Biochemist: The target is a 14-3-3 domain-containing protein from a bony vertebrate, possibly just one domain of it. Our binder is a nanobody.

Target: MEKTKTELRDNCNDVLSLLEKFFIPNASQEESKVFYLKMKGDYYCYLTEVTAGDDKKGIMDQSQQAYQEAFEISKKEMQPTYPIRLGLALNFSVFY

Starting nanobody: QVQLQESGGGLVQAGGSLRLSCAASGNISSDTAMGWYRQAPGKERELVASIYPGDLPYYADSVKGRFTISRDNAKNTVYLQMNSLKPEDTAVYYCAAASSSRALLIVIHPELIDYWGQGTQVTVSS

The two are predicted to dock like this:
Amino acid sequence: MEKTKTELRDNCNDVLSLLEKFFIPNASQEESKVFYLKMKGDYYCYLTEVTAGDDKKGIMDQSQQAYQEAFEISKKEMQPTYPIRLGLALNFSVFY
Amino acid sequence: QVQLQESGGGLVQAGGSLRLSCAASGNISSDTAMGWYRQAPGKERELVASIYPGDLPYYADSVKGRFTISRDNAKNTVYLQMNSLKPEDTAVYYCAAASSSRALLIVIHPELIDYWGQGTQVTVSS
């Protein structure tokens, strides 16, 4: 169990690093950018599950910012009922 | 569920070329990443190349410039063009797929990938 938390933290950080340094900057299509920004939000959420209390808030803020950006792009590019947009709306509502 | 079928492996002399194909069937969508891993005898499975939503390719350093990954979304098929082959490229090549939030696991954590093909042998003689 404790070994799993360390592995999950490392996995989250590896994914987040790749999103930030490669996938988000190179996503030329708006739909692809929404996909990667939602993933960034998701992985920050996962990271809060394995992070000690004082650091959680900053990580939650990063998750919210990623979801917010993805949601704003999705409103321009996608129908309200498109599955990824519905998932963004649900994930984003956790912060309100 | 997703089913993956590799083809195109074989025996080739060093300096030669091969093209691998992996046809995917089942529940495949535009948010599916696909890629190639390989395993040489006595070694661990290692990433070769992968392609992600938006047709973004990713290559291991050992194959960069020699191998090209591409995808035909209409046929749900990913291709690996392997040029300038070396004896060190000899391995069983496996196709892998992951969707949605799991897509980047192809490059990071192959142990967490749900869908693998059965593999195709590539042998490069000197």

Where is the site?

Structural biologist: On a mostly helical surface, where the target's Val15, Leu18, Leu19, Phe23, Phe35 and Met39 form a hydrophobic patch with polar edges. All structures and binding changes here are computed, not measured in a lab. Numbering is sequential along each chain, with no antibody scheme.

Biochemist: Each round swaps nanobody residues in the best design so far, the template. First come p.Pro53Gly, p.Ser100Phe and p.Leu104Trp. In CDR2, Pro53 rests on target Phe35 and hydrogen-bonds through its backbone to Tyr36. In CDR3, Ser100 grazes target Phe35 and Met39, while Leu104 nestles among Val15, Leu19, Phe23 and Met39. How would affinity compare?

Structural biologist: Predicted affinity is lower, so the template stays. No reliable pose emerges. Glycine may loosen the loop, or the aromatics may crowd the interface, but the three effects can't be separated.

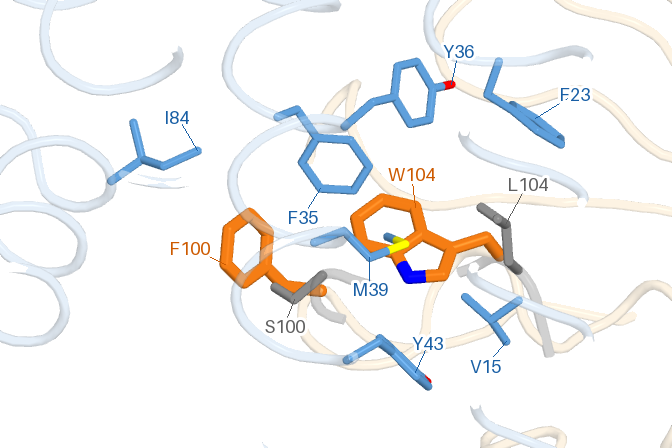
Swaps p.Leu104Trp and p.Ser100Phe overlaid on the template's pose near target Phe23, Phe35 and Met39, with old side chains gray, new ones orange and target residues blue. These views use one predicted model apiece and draw its polar contacts as dashes; the description keeps to bonds found in a majority of the models.

Biochemist: Next are p.Pro53Val, p.Leu56Trp and p.Pro57Trp, all in CDR2. Besides Pro53's contacts, Leu56 lies against target Phe23, Asn26 and Tyr36, and Pro57 brushes Phe22. Do they help or hurt?

Structural biologist: They hurt predicted binding and are dropped. Again the placement is uncertain. Trading two prolines away while adding two tryptophans could reshape the loop.

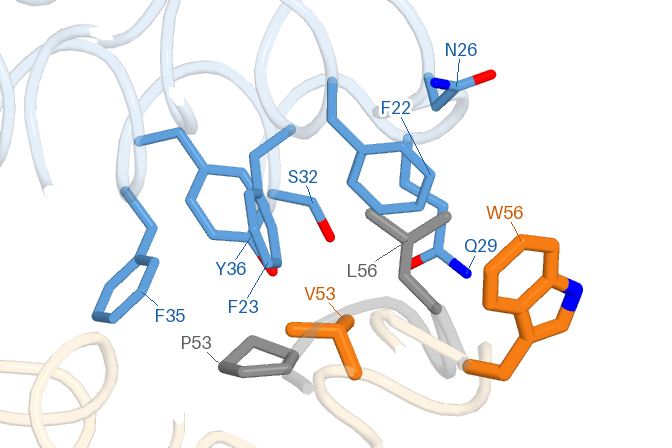
Swaps p.Pro53Val and p.Leu56Trp overlaid on the template's pose near target Phe23, Phe35 and Tyr36.

Biochemist: In CDR3, Leu112 hardly reaches target Asn11. Is p.Leu112Met harmful or helpful?

Structural biologist: Neither, apparently, in the prediction, so leucine stays. Methionine skims target Lys3 and Asn11, and nanobody Leu104 loses touch with target Val15. This position is probably too peripheral to matter much.

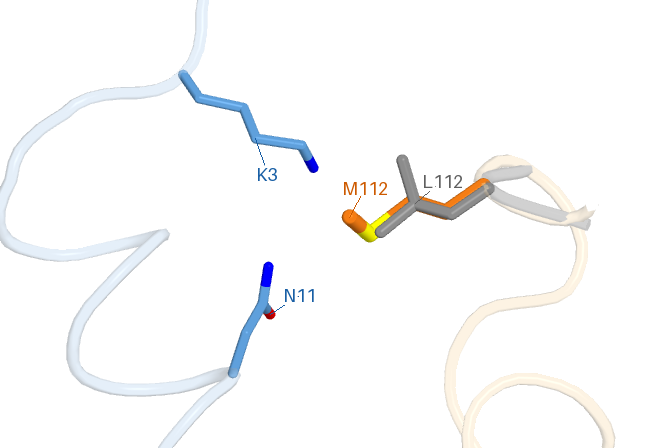
Swap p.Leu112Met with target Lys3 and Asn11.

Biochemist: Take p.Gly54Trp, p.Ser101Leu and p.Ala103Val together. Gly54 grazes target Ser32, Ser101's backbone hydrogen-bonds to target Tyr43, and Ala103 lightly touches target Phe35 and Met39. Does this variant bind more tightly?

Structural biologist: No, just as tightly by prediction, and none is retained. Trp54 meets target Glu31 and Ser32, Leu101 keeps the backbone bond and reaches target Tyr46, and Val103 presses on target Met39. Nanobody Val107 also settles against target Leu18. The added contact brings no evident benefit, though gains and losses could cancel.

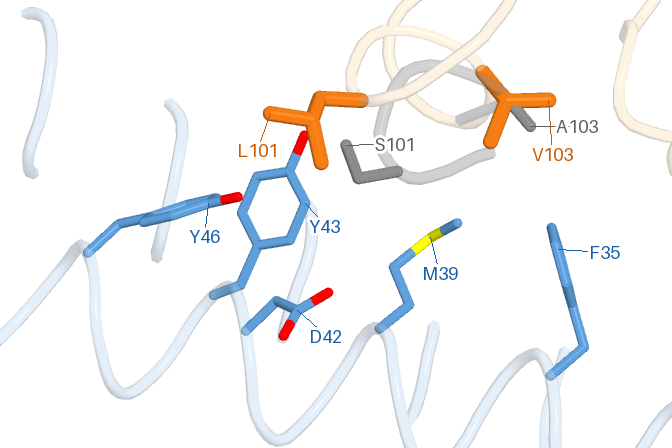
Swaps p.Ser101Leu and p.Ala103Val with target Met39, Tyr43 and Tyr46.

Biochemist: In the template, CDR3's Val107 only just reaches target Leu18. Does p.Val107Ile raise, lower or preserve binding?

Structural biologist: It raises predicted binding and joins the template. Isoleucine sits against both Leu18 and Phe23 of the target, so its extra carbon probably fills a hydrophobic gap.

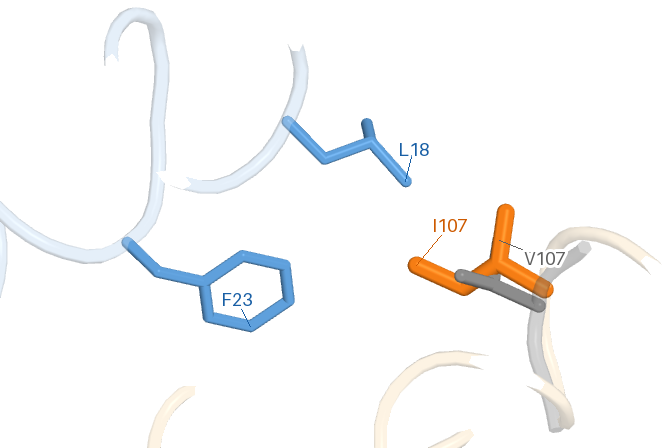
Swap p.Val107Ile with target Leu18 and Phe23.

Biochemist: Now p.Pro53His, p.Leu56Tyr and p.His109Ser. Pro53 and Leu56 flank target Tyr36, and CDR3's His109 touches and hydrogen-bonds to target Asn11. Keep, cut or indifferent?

Structural biologist: Cut; predicted binding worsens. There is no trustworthy pose to inspect. Every variant lacking Pro53 has fared this way so far, but always with other swaps alongside.

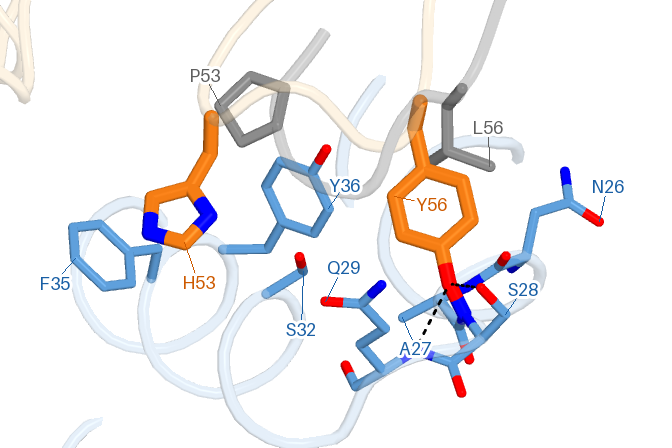
Swaps p.Leu56Tyr and p.Pro53His with target Asn26, Phe35 and Tyr36.

Biochemist: Imagine only p.Ser100Gly, where serine skims target Phe35 and Met39. How would affinity compare?

Structural biologist: Predicted affinity is roughly unchanged, so serine stays. Glycine makes the same faint contacts, suggesting that the hydroxyl contributes little.

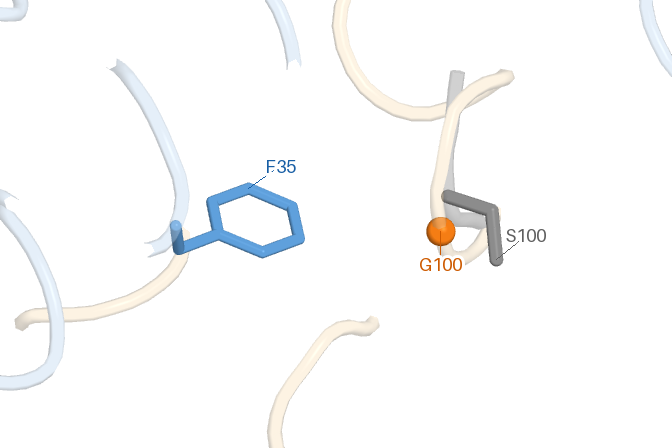
Swap p.Ser100Gly with target Phe35.

Biochemist: Leu56 leans on target Phe23, Asn26 and Tyr36. Does p.Leu56Val help or hurt?

Structural biologist: Neither, as modelled, and leucine remains. Valine holds on to target Phe23 and trades Asn26 and Tyr36 for Phe22. A smaller aliphatic group seems to find equivalent packing.

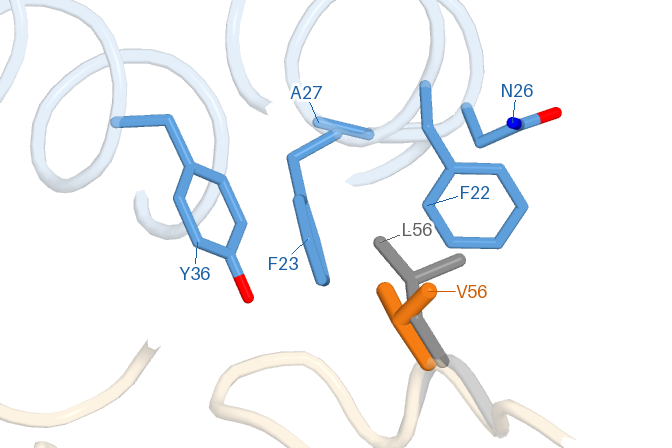
Swap p.Leu56Val with target Phe22, Phe23, Asn26 and Tyr36.

Biochemist: His109 has that hydrogen bond to target Asn11. Is p.His109Tyr harmful or helpful?

Structural biologist: Neither, the prediction suggests, so the template stands. Tyrosine keeps the Asn11 contacts and adds a hydrogen bond to target Asp14. Such bonds may gain little at an edge where water can supply them too.

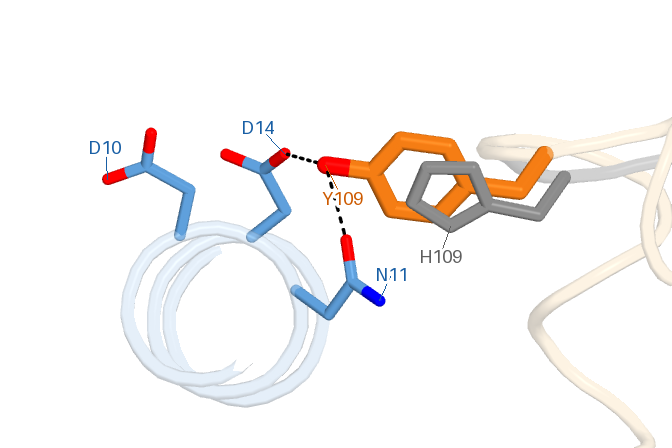
Swap p.His109Tyr with target Asn11 and Asp14.

Biochemist: CDR3's Ile108 lies along target Asp14, Val15 and Leu18. Does the p.Ile108Phe variant bind more tightly?

Structural biologist: No, it is expected to bind about as tightly, and we leave it. The ring keeps target Asp14 and Leu18 but loses Val15. Extra bulk seems tolerated without being useful.

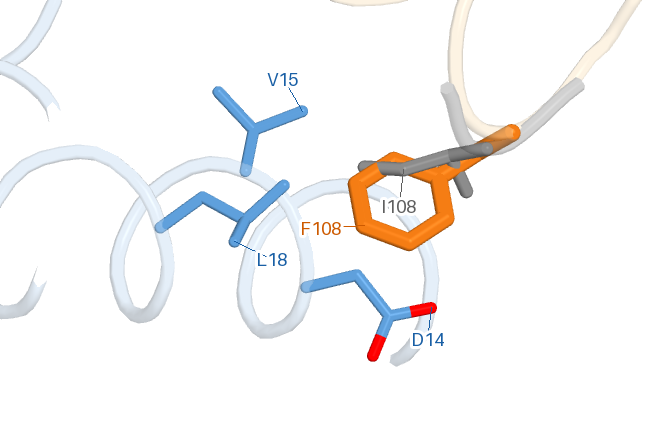
Swap p.Ile108Phe with target Asp14, Val15 and Leu18.

Biochemist: In CDR1, Asp31 rests on target Phe35. Does p.Asp31Met raise, lower or preserve binding?

Structural biologist: It preserves predicted binding, so aspartate stays. Methionine touches target Glu31 as well as Phe35, but nanobody Leu56 slips off target Phe23, and Ile107 off Leu18. Those shifts may offset each other.

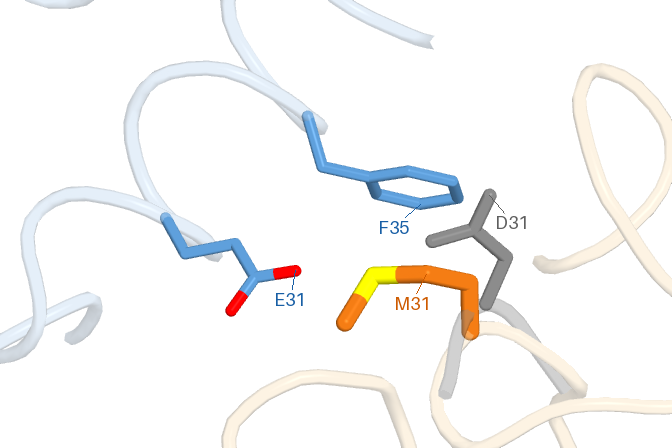
Swap p.Asp31Met with target Glu31 and Phe35.

Biochemist: CDR2's Tyr52 sits against target Phe23. What's your call on p.Tyr52Phe?

Structural biologist: Keep; predicted binding improves, and this becomes the template. The ring has the same partner, so the contacts don't explain the gain. Perhaps a hydroxyl is costly to bury beside this hydrophobic patch.

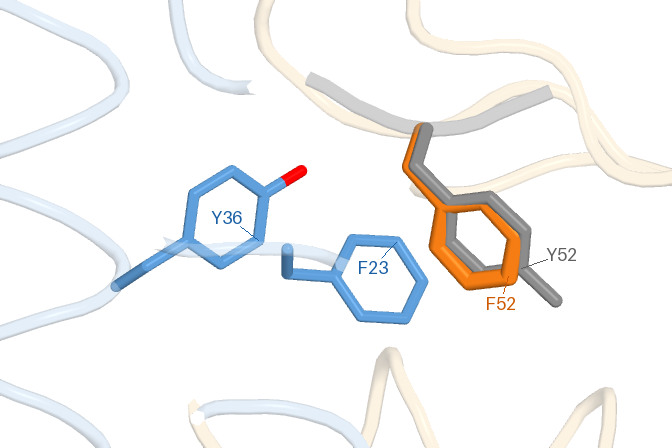
Swap p.Tyr52Phe with target Phe23 and Tyr36.

Biochemist: In this template, Leu56 touches target Asn26 and Tyr36. How would affinity compare with p.Leu56Tyr alone?

Structural biologist: Predicted affinity is lower, and we keep leucine. Tyrosine retains only target Asn26, while nanobody Leu104 picks up target Tyr36. Since valine is tolerated, this spot probably suits a compact aliphatic group better than a large ring.

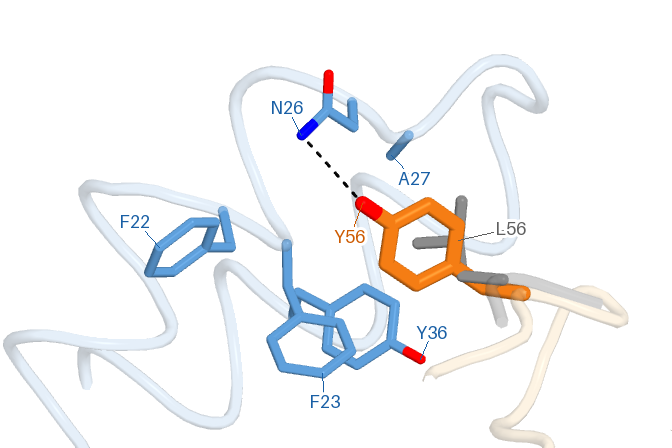
Swap p.Leu56Tyr with target Phe23, Asn26 and Tyr36.

Biochemist: Pro53 still has its ring on target Phe35 and its backbone bonded to Tyr36. Does p.Pro53Trp help or hurt?

Structural biologist: It hurts predicted binding badly and is discarded. This single swap leaves no dependable pose. Glycine, valine and histidine also appear here in poorer variants, so proline's shape and backbone restraint may matter beyond its size.

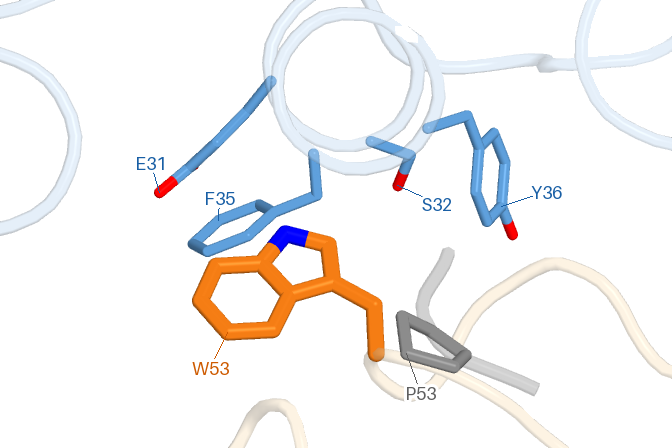
Swap p.Pro53Trp with target Phe35 and Tyr36.

Biochemist: Back to Leu112, just brushing target Asn11. Is p.Leu112Tyr harmful or helpful?

Structural biologist: Apparently neither, going by the prediction, so nothing changes. Tyrosine also only brushes Asn11. Like methionine, it probably lies too far out to contribute.

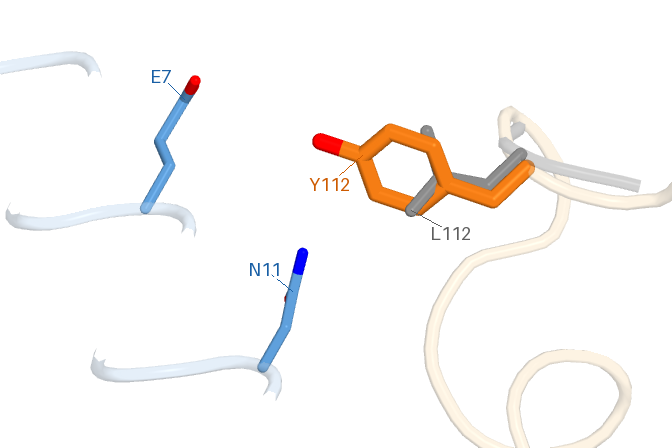
Swap p.Leu112Tyr with target Glu7 and Asn11.

Biochemist: Ile108 still contacts target Asp14, Val15 and Leu18. Does the p.Ile108Val variant bind more tightly?

Structural biologist: Yes, more tightly by prediction, and valine enters the template. It keeps target Asp14 and Leu18 and loses Val15, just as phenylalanine does, so the contacts don't account for the difference. The smaller side chain may let the loop seat more comfortably.

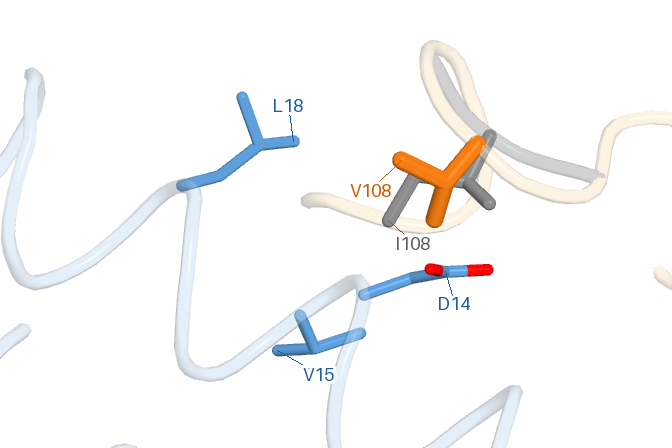
Swap p.Ile108Val with target Asp14, Val15 and Leu18.

Biochemist: Now p.Ser100Gly, p.Ser101Asp and p.His109Lys. Ser100 grazes target Phe35 and Met39, Ser101's backbone bonds to target Tyr43, and His109 here hydrogen-bonds to both target Asn11 and Asp14. Is binding raised, lowered or preserved?

Structural biologist: Raised, in the prediction, and all three are carried forward. Gly100 keeps its faint contacts. Asp101 retains the backbone bond, lies against target Asp42, Tyr43 and Tyr46, and hydrogen-bonds to Tyr46, despite the like charge of Asp42 nearby. Lys109 gives up both hydrogen bonds and merely skims target Asn11, while Val108 regains target Val15.

Asp101's new contacts are a plausible reason, and the glycine swap alone makes no predicted difference in an earlier template. Still, no single swap can be credited.

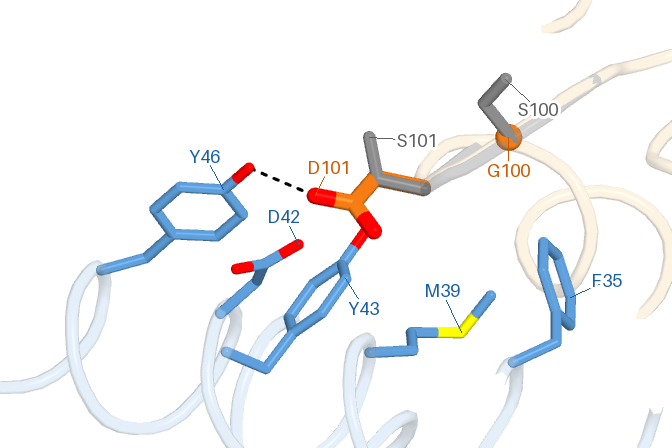
Swaps p.Ser101Asp and p.Ser100Gly with target Phe35, Asp42, Tyr43 and Tyr46.

Biochemist: Consider p.Gly54Pro, p.Asp101Phe and p.Leu104Ala. Gly54 brushes target Gln29 and Ser32, Asp101 has the contacts you just described, and Leu104 spans target Val15, Leu19, Phe23 and Met39. Keep, cut or indifferent?

Structural biologist: Cut; predicted binding worsens sharply. Pro54 rests on target Ser32. Phe101 keeps the backbone bond and touches both target tyrosines, but loses the hydrogen bond to Tyr46. Ala104 reaches only target Val15, and nanobody Leu56 gains target Phe22. I suspect a cavity where Leu104 used to sit, though the other swaps may share the blame.

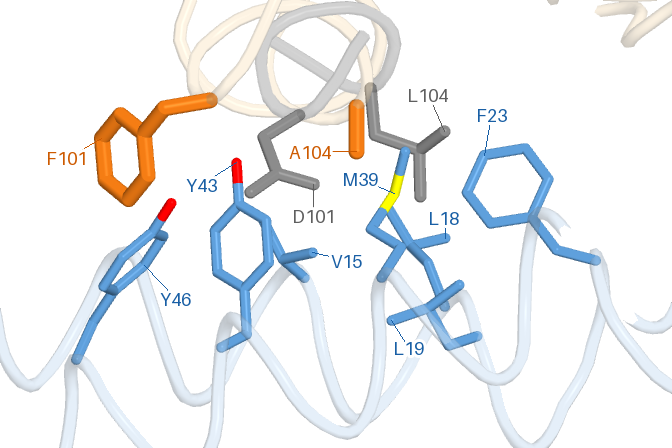
Swaps p.Asp101Phe and p.Leu104Ala with target Val15, Leu19, Phe23, Met39, Tyr43 and Tyr46.

Biochemist: Ile107 bridges target Leu18 and Phe23. How would affinity compare with p.Ile107Glu?

Structural biologist: Predicted affinity is far lower, so isoleucine stays. Glutamate keeps target Leu18 but loses Phe23. Valine also misses Phe23, so the size of this drop probably reflects the added cost of pushing a charge against a hydrophobic surface.

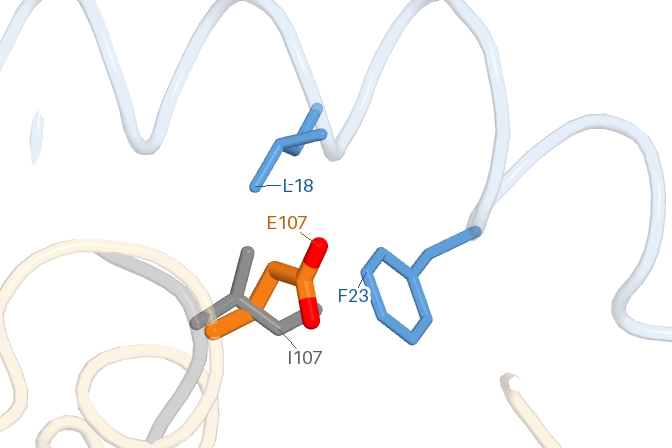
Swap p.Ile107Glu with target Leu18 and Phe23.

Biochemist: Which design comes out best overall?

Structural biologist: The one carrying p.Tyr52Phe, p.Ser100Gly, p.Ser101Asp, p.Val107Ile, p.Ile108Val and p.His109Lys. Its predicted binding is far better than the starting nanobody's, and its interface is confidently modelled.

Final nanobody: QVQLQESGGGLVQAGGSLRLSCAASGNISSDTAMGWYRQAPGKERELVASIFPGDLPYYADSVKGRFTISRDNAKNTVYLQMNSLKPEDTAVYYCAAASGDRALLIIVKPELIDYWGQGTQVTVSS

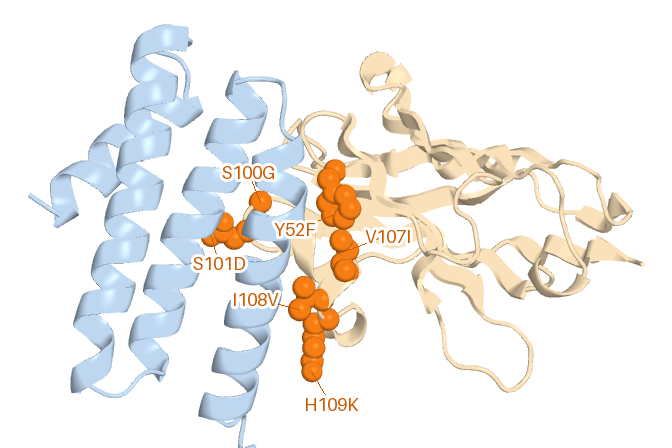
The whole final complex, with the target pale blue, the nanobody pale orange and side chains that differ from the start as orange spheres.

Biochemist: So what does this target want from a binder?

Structural biologist: The predictions favor well-fitted hydrophobic side chains at the center. The nanobody's Leu104 covers target Val15, Leu19, Phe23 and Met39, while Ile107 and Phe52 close in on the same Phe23. Beside them, nanobody position 108 does best with a small valine against target Asp14 and Val15.

In CDR2, they favor Pro53 against target Phe35 and Tyr36, with leucine or valine at 56. At the polar edge, nanobody residue 101 keeps its backbone bond to target Tyr43 in every variant with a reliable pose. Aspartate there adds a bond to Tyr46, though its benefit is seen only in combination. Nanobody positions 31, 109 and 112 look permissive, and extra contacts there bring no predicted gain.

The predictions argue against a negative charge at 107, a large ring at 56 and replacing Pro53. Less certainly, they discourage making Leu104 much larger or smaller. Across this site, they favor a snug fit over added bulk.